# Editing a helical minibinder against PyrR

The surface this binder covers lies mainly on the C-terminal strands of the bacterial bifunctional protein PyrR. Nonpolar side chains and exposed backbone run along these strands, and the neighboring loops carry several arginines.

Target sequence: MSDVLLDPPAIALCLRRIATEIIERGNVRALVDGTARQPPILVAVRRGGEALAKRIGALAVEAGSPALPFGVVDITLYRDDAATALANARIGPSHIPISVDGRRVVLVDDVLHTGRTIRAAVDAVLDYGRPSVIELAVLVDRGGRELPIQADYVGRTVDVPRGSRVEVMVKRTGPRQEDEEPWALIIPPAGEPNREAAPPAEEPR

The binder has 68 residues and meets this surface with two helices.

Starting sequence: GYTLEELQAMFEAFRKQLNYYAERYFAMVKSGKAPPAVMRAVYQAYKYYKHNVDMLEDMIEEKKREQQ

Predicted complex (target, then binder):
Amino acid sequence: MSDVLLDPPAIALCLRRIATEIIERGNVRALVDGTARQPPILVAVRRGGEALAKRIGALAVEAGSPALPFGVVDITLYRDDAATALANARIGPSHIPISVDGRRVVLVDDVLHTGRTIRAAVDAVLDYGRPSVIELAVLVDRGGRELPIQADYVGRTVDVPRGSRVEVMVKRTGPRQEDEEPWALIIPPAGEPNREAAPPAEEPR
Amino acid sequence: GYTLEELQAMFEAFRKQLNYYAERYFAMVKSGKAPPAVMRAVYQAYKYYKHNVDMLEDMIEEKKREQQ
Repeated sequence: MSDVLLDPPAIALCLRRIATEIIERGNVRALVDGTARQPPILVAVRRGGEALAKRIGALAVEAGSPALPFGVVDITLYRDDAATALANARIGPSHIPISVDGRRVVLVDDVLHTGRTIRAAVDAVLDYGRPSVIELAVLVDRGGRELPIQADYVGRTVDVPRGSRVEVMVKRTGPRQEDEEPWALIIPPAGEPNREAAPPAEEPR
Repeated sequence: GYTLEELQAMFEAFRKQLNYYAERYFAMVKSGKAPPAVMRAVYQAYKYYKHNVDMLEDMIEEKKREQQ
């Protein structure tokens, strides 16, 4: 069951729809509350969410939004693997350049599965202050929740077989962030049955 | 260390390798016939080059700031 779930044009359509939904929810909220429209802070979960969040922000501006403030959270500090945290020392702690107090924050990630990554990302945002709301945008919701967490904006919902995973893989067509071509794939469980198999003949290099 | 020009040259070399392994993986997915061990090896190569492209991108941005 290996398959391409979303190719780059399909992802572009998903991100445009998500950007539009984020703007529309803000407009409805402002009308109902009688408050001035204020853009949310986009906060990417590094690294999978970073390019996606930047693209959502650009698409929101194209659709007439003011520029959205942008931040990142790096959840590696919430892992057991201290070596991984040290390898990311340059980026180290999360970075959100403005106050989140009283603000609408939209977390952005590539794939929602168990919810454990998102719980860690929420914790990281809350170290920065007390937002009025934290919303979640994901490119793919593949199910398999182990926590009561759901996204507010979803590019594609898919039911993925047990043991399979969803991966967003990229090609880089140039040196800039916008020169990235993302693909969402379903990757089946590793290996053959538990029986030992000899390696196949070498493929062309 | 490395100069900005050296980092950019390394980035371009690694980016080409990243794209090669990504395309090879996509082709194997489309064919449905590649052995799992080969697919795992190509996936691991993709991850290696992805990590290094990301690291080089960060280093290039840092070097640009230092030259302010």

All structures and binding outcomes here are computed estimates, and none has been measured. Each step edits the template, meaning the best design so far, and is compared with it. Residues belong to the binder unless identified as the target's.

## Step 1: M55L

Where M55L is made, predicted affinity slips. M55, on helix 2, has no stable partner on the target, whereas leucine meets target L86 in a shifted pose. The new contact may not compensate for the repositioning, and M55 stays.

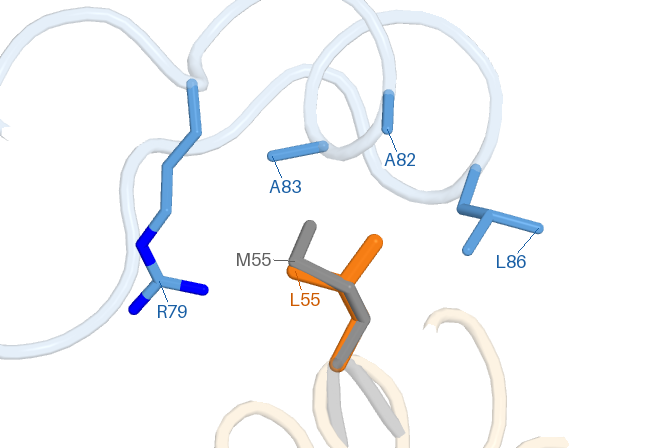
M55L near target R79, A82, A83 and L86, with the old binder overlaid on the new pose, the old side chain gray, the new one orange and target residues blue. Each close-up shows one of several predicted models, with close polar atoms joined by dashes; only those that persist from model to model count as bonds in the text.

## Step 2: M39V

With M39V, the modelled interface is likely worse than the template's. M39, on helix 2, only grazes target S2, and valine makes no lasting contact. So small a difference does not readily explain the result. The edit is dropped.

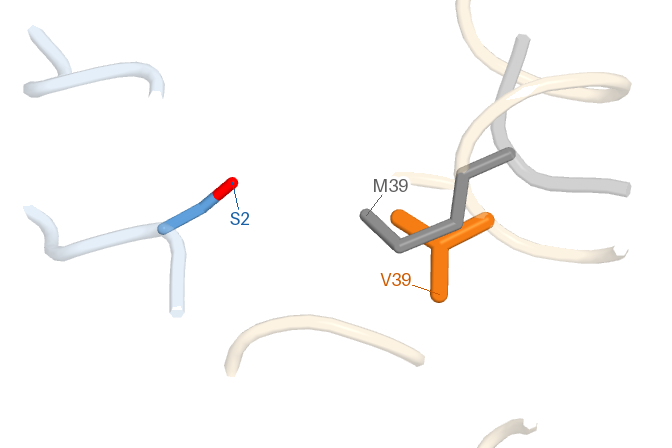
M39V beside target S2.

## Step 3: R40W

In the model, R40W appears to leave the binder better at binding PyrR. On helix 2, R40 merely brushes target A190 and G191, while tryptophan lies against target R165 and A190. The pose adjusts, bringing Y43 onto target I187 and taking V29 off target S2 and L185. The broad indole ring probably covers this patch better than a flexible, charged chain. This variant becomes the template.

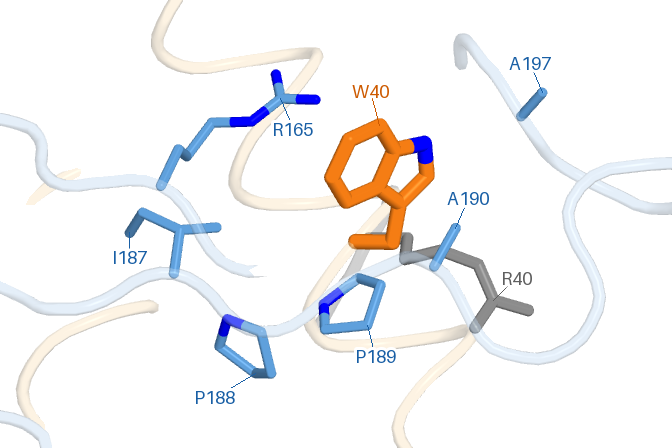
R40W near target R165, I187, P189 and A190, with the old binder overlaid on the new pose.

## Step 4: Y43R and D54I

All told, the Y43R and D54I variant is predicted to bind far more weakly. In the template's helix 2, Y43 hydrogen-bonds to target E167 and touches target I187, while D54 forms a salt bridge with target R47. The variant cannot be placed reliably. Losing either the aromatic ring or the charge pair could be responsible, and neither edit is kept.

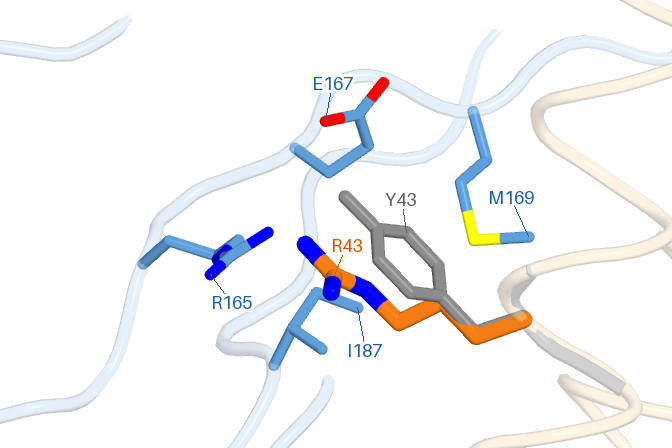
Y43R near target R165, E167, M169 and I187, with the variant overlaid on the earlier pose.

## Step 5: Y21K and Y43H

The pair Y21K and Y43H underperforms the template in the predictions. Position 21, on helix 1, makes no steady target contact as either tyrosine or lysine. H43 keeps a hydrogen bond to target E167 but rests on target M169 instead of I187. The binder also shifts, and K47 loses its salt bridge to target E167. The smaller ring may fit less well, though its effect cannot be separated from that of Y21K. Both edits are set aside.

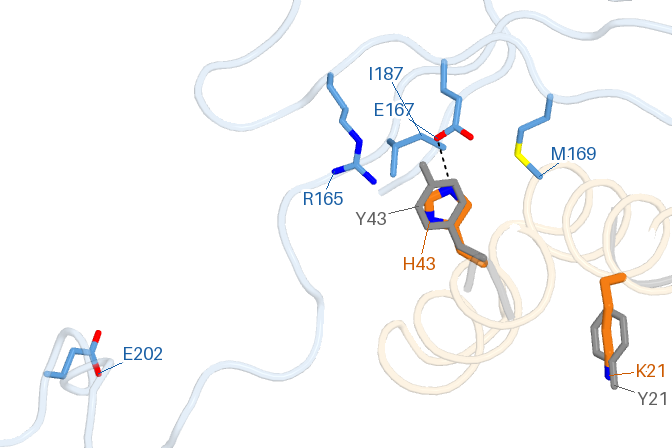
Y43H and Y21K, shown with target R165, E167, M169 and I187.

## Step 6: M39S and E57Y

The M39S and E57Y variant is expected to bind more avidly than the template. Both positions lie on helix 2, and neither M39 nor S39 holds a contact here. Y57 stays against target Q177 but gives up the glutamate's salt bridges to target R47 and R172. Elsewhere, F11 reaches target R172 and Y43 gains a hydrogen bond to target R165. These adjustments may outweigh the lost charge pairs, but neither edit can be credited alone. Both join W40 in the template.

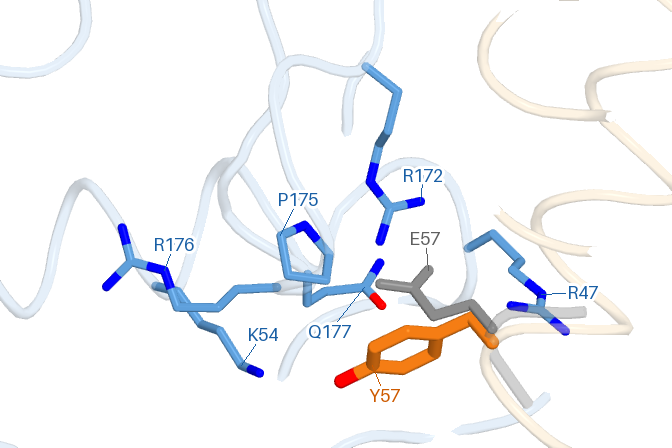
E57Y among target R47, R172, P175 and Q177.

## Step 7: R15F and N19G

Where R15F and N19G are made, computed affinity falls steeply. R15 and N19, a turn apart on helix 1, both hydrogen-bond to the backbone of target R172. The variant has no dependable pose. Neither replacement has a side chain able to form those bonds, and glycine can also destabilize a helix, so either may contribute. The template is unchanged.

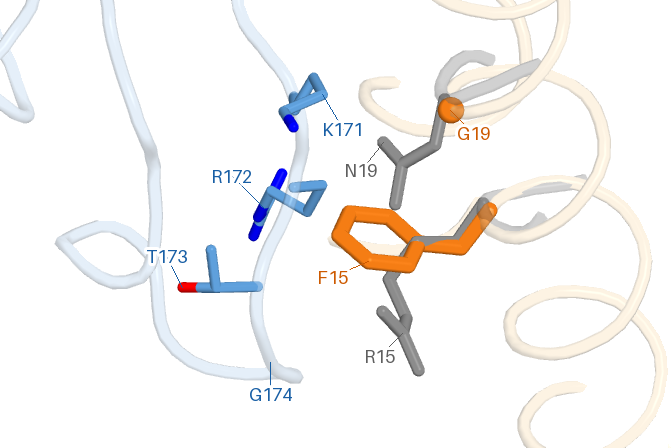
R15F and N19G near target K171, R172, T173 and G174, overlaid on the earlier pose.

## Step 8: L18Y

With L18Y, the predicted interface is much worse than the template's. L18, on helix 1, nestles against target R172, and the tyrosine variant finds no convincing placement. A longer, rigid side chain with a polar tip may not fit the space that leucine fills. L18 stays.

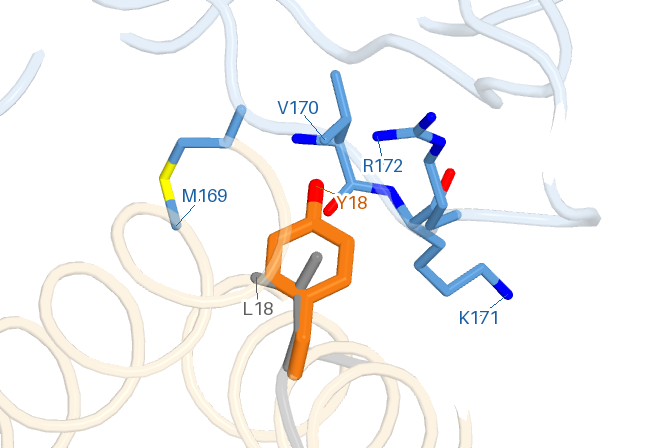
L18Y near target M169, V170, K171 and R172, overlaid on the earlier pose.

## Step 9: N19D

In the model, N19D appears to leave the binder far worse at binding. N19 lies against target K171 while bonding to the backbone of target R172, and with aspartate the binding mode becomes uncertain. Aspartate is similar in size but lacks the amide's hydrogen-bond donor, which suggests that this donor matters more than a negative charge near the lysine. The edit is dropped.

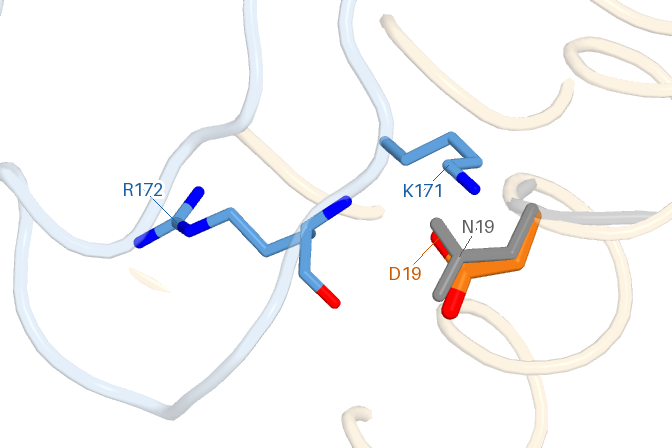
N19D beside target K171 and R172, overlaid on the earlier pose.

## Step 10: L18W

The L18W variant is predicted to bind much more weakly. Leucine's contact with target R172 again gives way to a complex that cannot be modelled with confidence. Taken with L18Y, this suggests that the site has little room for a large aromatic ring. The template keeps leucine.

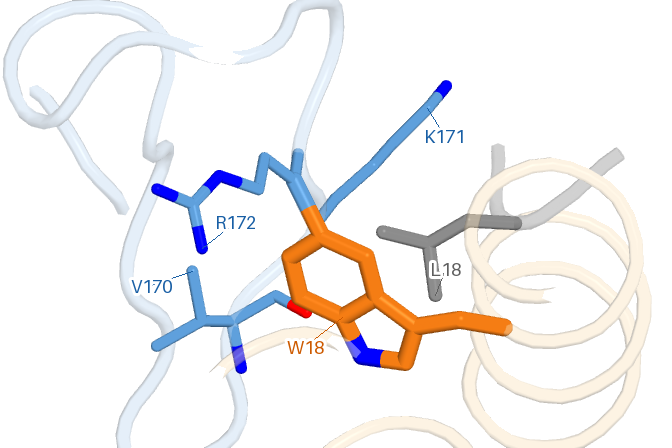
L18W with target V170, K171 and R172.

## Step 11: Y46M

Y46M underperforms the template by a wide margin in predicted binding. From helix 2, Y46 leans on target M169 and hydrogen-bonds to the backbone of target V170. No trustworthy pose emerges with methionine, which offers nonpolar surface but neither the flat ring nor the hydroxyl. Either feature may be important, and Y46 is retained.

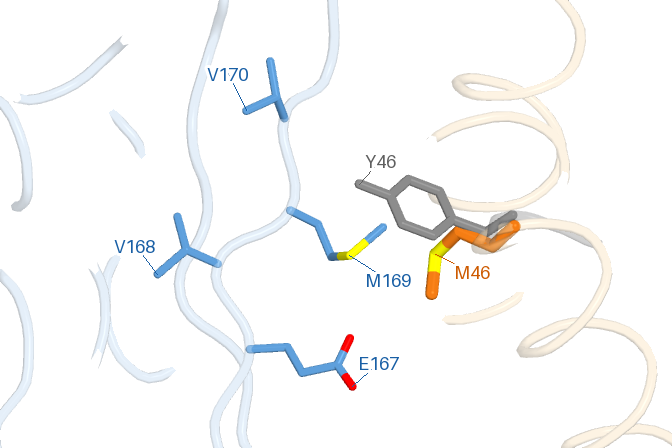
Y46M with target E167, V168, M169 and V170.

## Step 12: K47H

The K47H variant is expected to bind about as well as the template. On helix 2, a salt bridge to target E167 becomes a hydrogen bond, while W40 trades target A190 for E192. Either polar partner seems to satisfy target E167. With no clear gain, K47 stays.

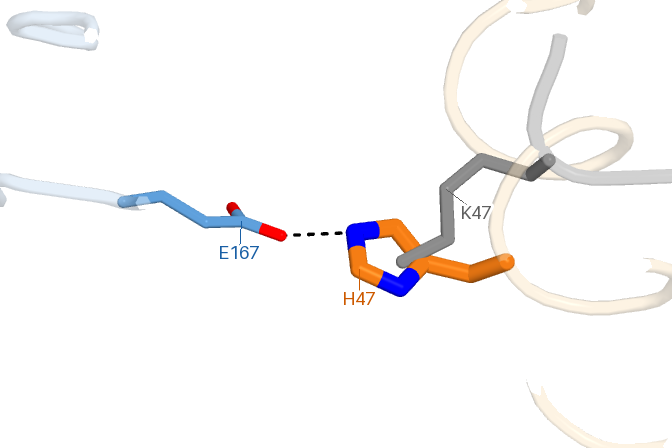
K47H beside target E167.

## Step 13: R15K and W40D

Where R15K and W40D are made, predicted affinity declines. K15 still touches target R172 but loses the hydrogen bond to its backbone. D40 loses tryptophan's contact with target A190 and finds no steady replacement. Both losses are plausible costs, and the pair does not reveal their shares. Neither edit is carried forward.

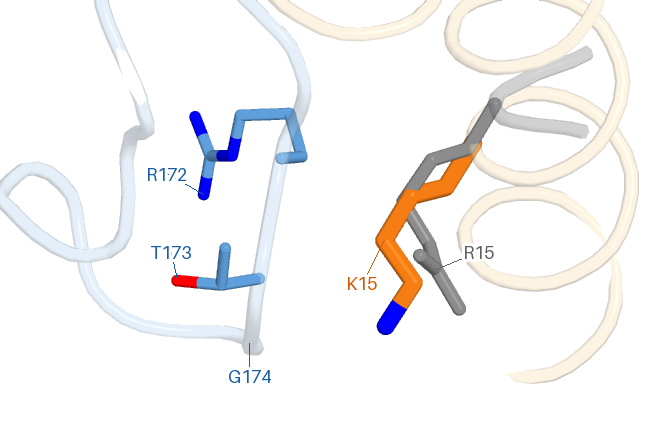
R15K near target R172, T173 and G174.

## Step 14: V29W and P36Q

With V29W and P36Q, the computed interface is likely worse than the template's. V29, on helix 1, touches target D3. Tryptophan keeps that contact, adds target V4 and L185, and bonds to the backbone of target I186. On helix 2, Q36 meets target G191 as proline does. However, F26 and Y43 both lose contact with target M169, so gains at the edge may come at the center's expense. Replacing proline could also alter the helix. Both edits are dropped.

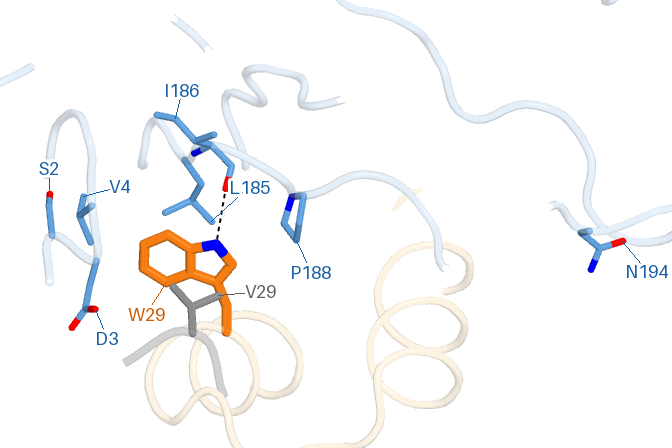
V29W among target D3, V4, L185 and I186.

## Step 15: Y43F

In the model, Y43F appears to leave the binder worse at binding. Phenylalanine still sits against target E167, M169 and I187, but the hydrogen bonds to target R165 and E167 disappear. The pose shifts, and D54 comes close to the likewise negative target E180. Because the edit removes only a hydroxyl, that group probably helps hold helix 2 in position. Y43 stays.

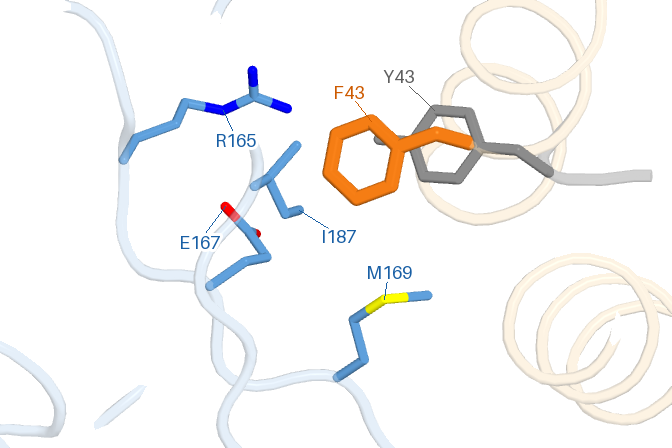
Y43F with target R165, E167, M169 and I187.

## Step 16: N19Y

All told, the N19Y variant is predicted to bind far more weakly. Asparagine fits against target K171 and the backbone of target R172, whereas tyrosine yields no reliable arrangement. Its hydroxyl can donate a hydrogen bond, but probably from too far out. The results with aspartate and glycine also fit a need for a short amide, and N19 is kept.

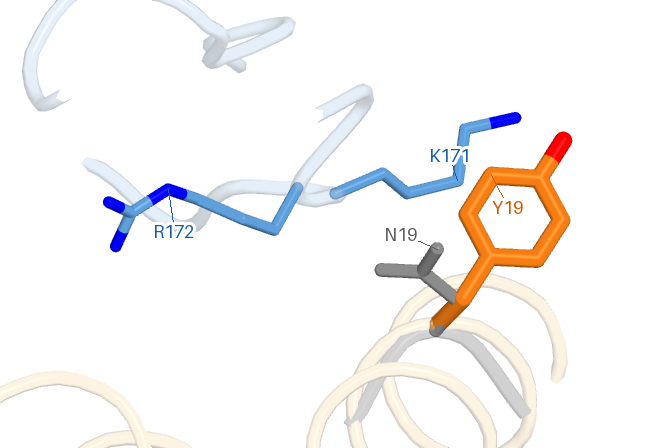
N19Y beside target K171 and R172, overlaid on the earlier pose.

## Step 17: V29K

V29K roughly matches the template in predicted binding. Lysine preserves valine's contact with target D3 and adds a salt bridge to it. An exposed charge pair often gains little over contact with water, which may explain the tie. The template retains V29.

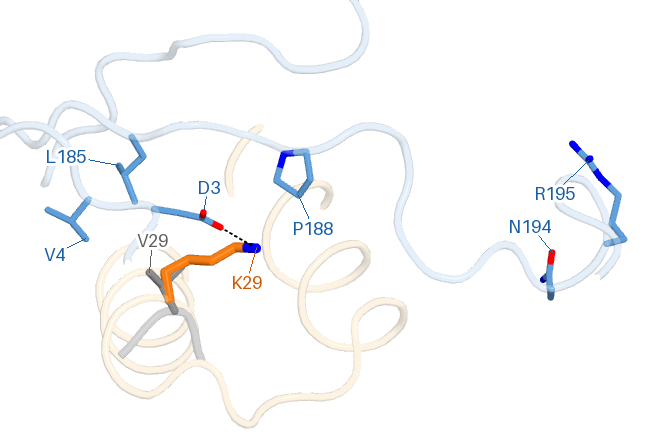
V29K near target D3, V4 and L185.

## Step 18: F26I

The F26I variant is expected to bind more avidly than the template. On helix 1, F26 spans target M169, W183 and L185. Isoleucine keeps only target W183, but A22 now reaches target M169. The smaller side chain may let the helix settle closer to the strands, and the edit is kept.

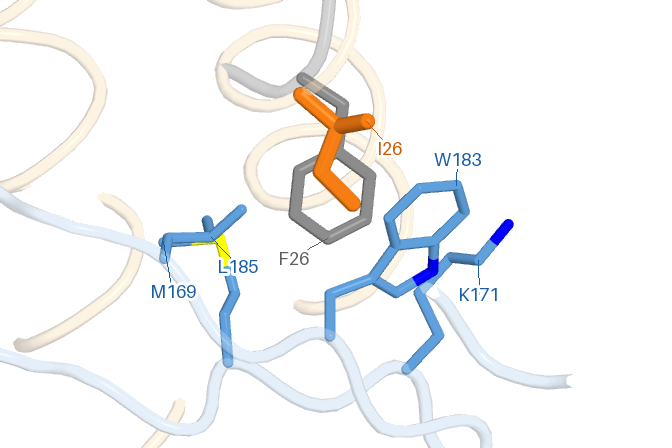
F26I among target M169, K171, W183 and L185.

## The resulting design

The best design overall carries F26I, M39S, R40W and E57Y. It is predicted to bind far better than the starting design, and its interface is modelled with confidence.

Final sequence: GYTLEELQAMFEAFRKQLNYYAERYIAMVKSGKAPPAVSWAVYQAYKYYKHNVDMLYDMIEEKKREQQ

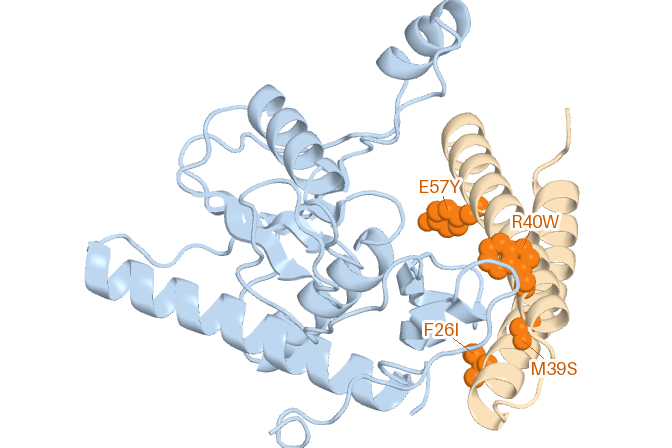
The whole final complex, with the target pale blue, the binder pale orange and side chains that differ from the start as orange spheres.

## What PyrR wants from a binder

The predictions favor a binder that grips the target from E167 to R172 with both close packing and hydrogen bonds, several of them to backbone. On helix 1, this means leucine at 18 and asparagine at 19, with arginine at 15 supported only by paired edits. On helix 2, it means tyrosines at 43 and 46, each supplying a ring and a hydroxyl.

Around this core, the predictions favor tryptophan at 40 against the target loop at A190, and isoleucine over phenylalanine at 26. S39 and Y57 are favored as a pair. D54 and D58 face the target's R46 and R47 patch, although neither is tested alone. Position 47 tolerates histidine, and position 29 tolerates lysine.

The changes to avoid are large aromatics at 18, loss of the amide at 19, replacement of either central tyrosine and, less severely, M55L, M39V or the pair V29W and P36Q. Extra contacts at the rim do not by themselves improve predicted binding, so each is best judged by what happens to the core.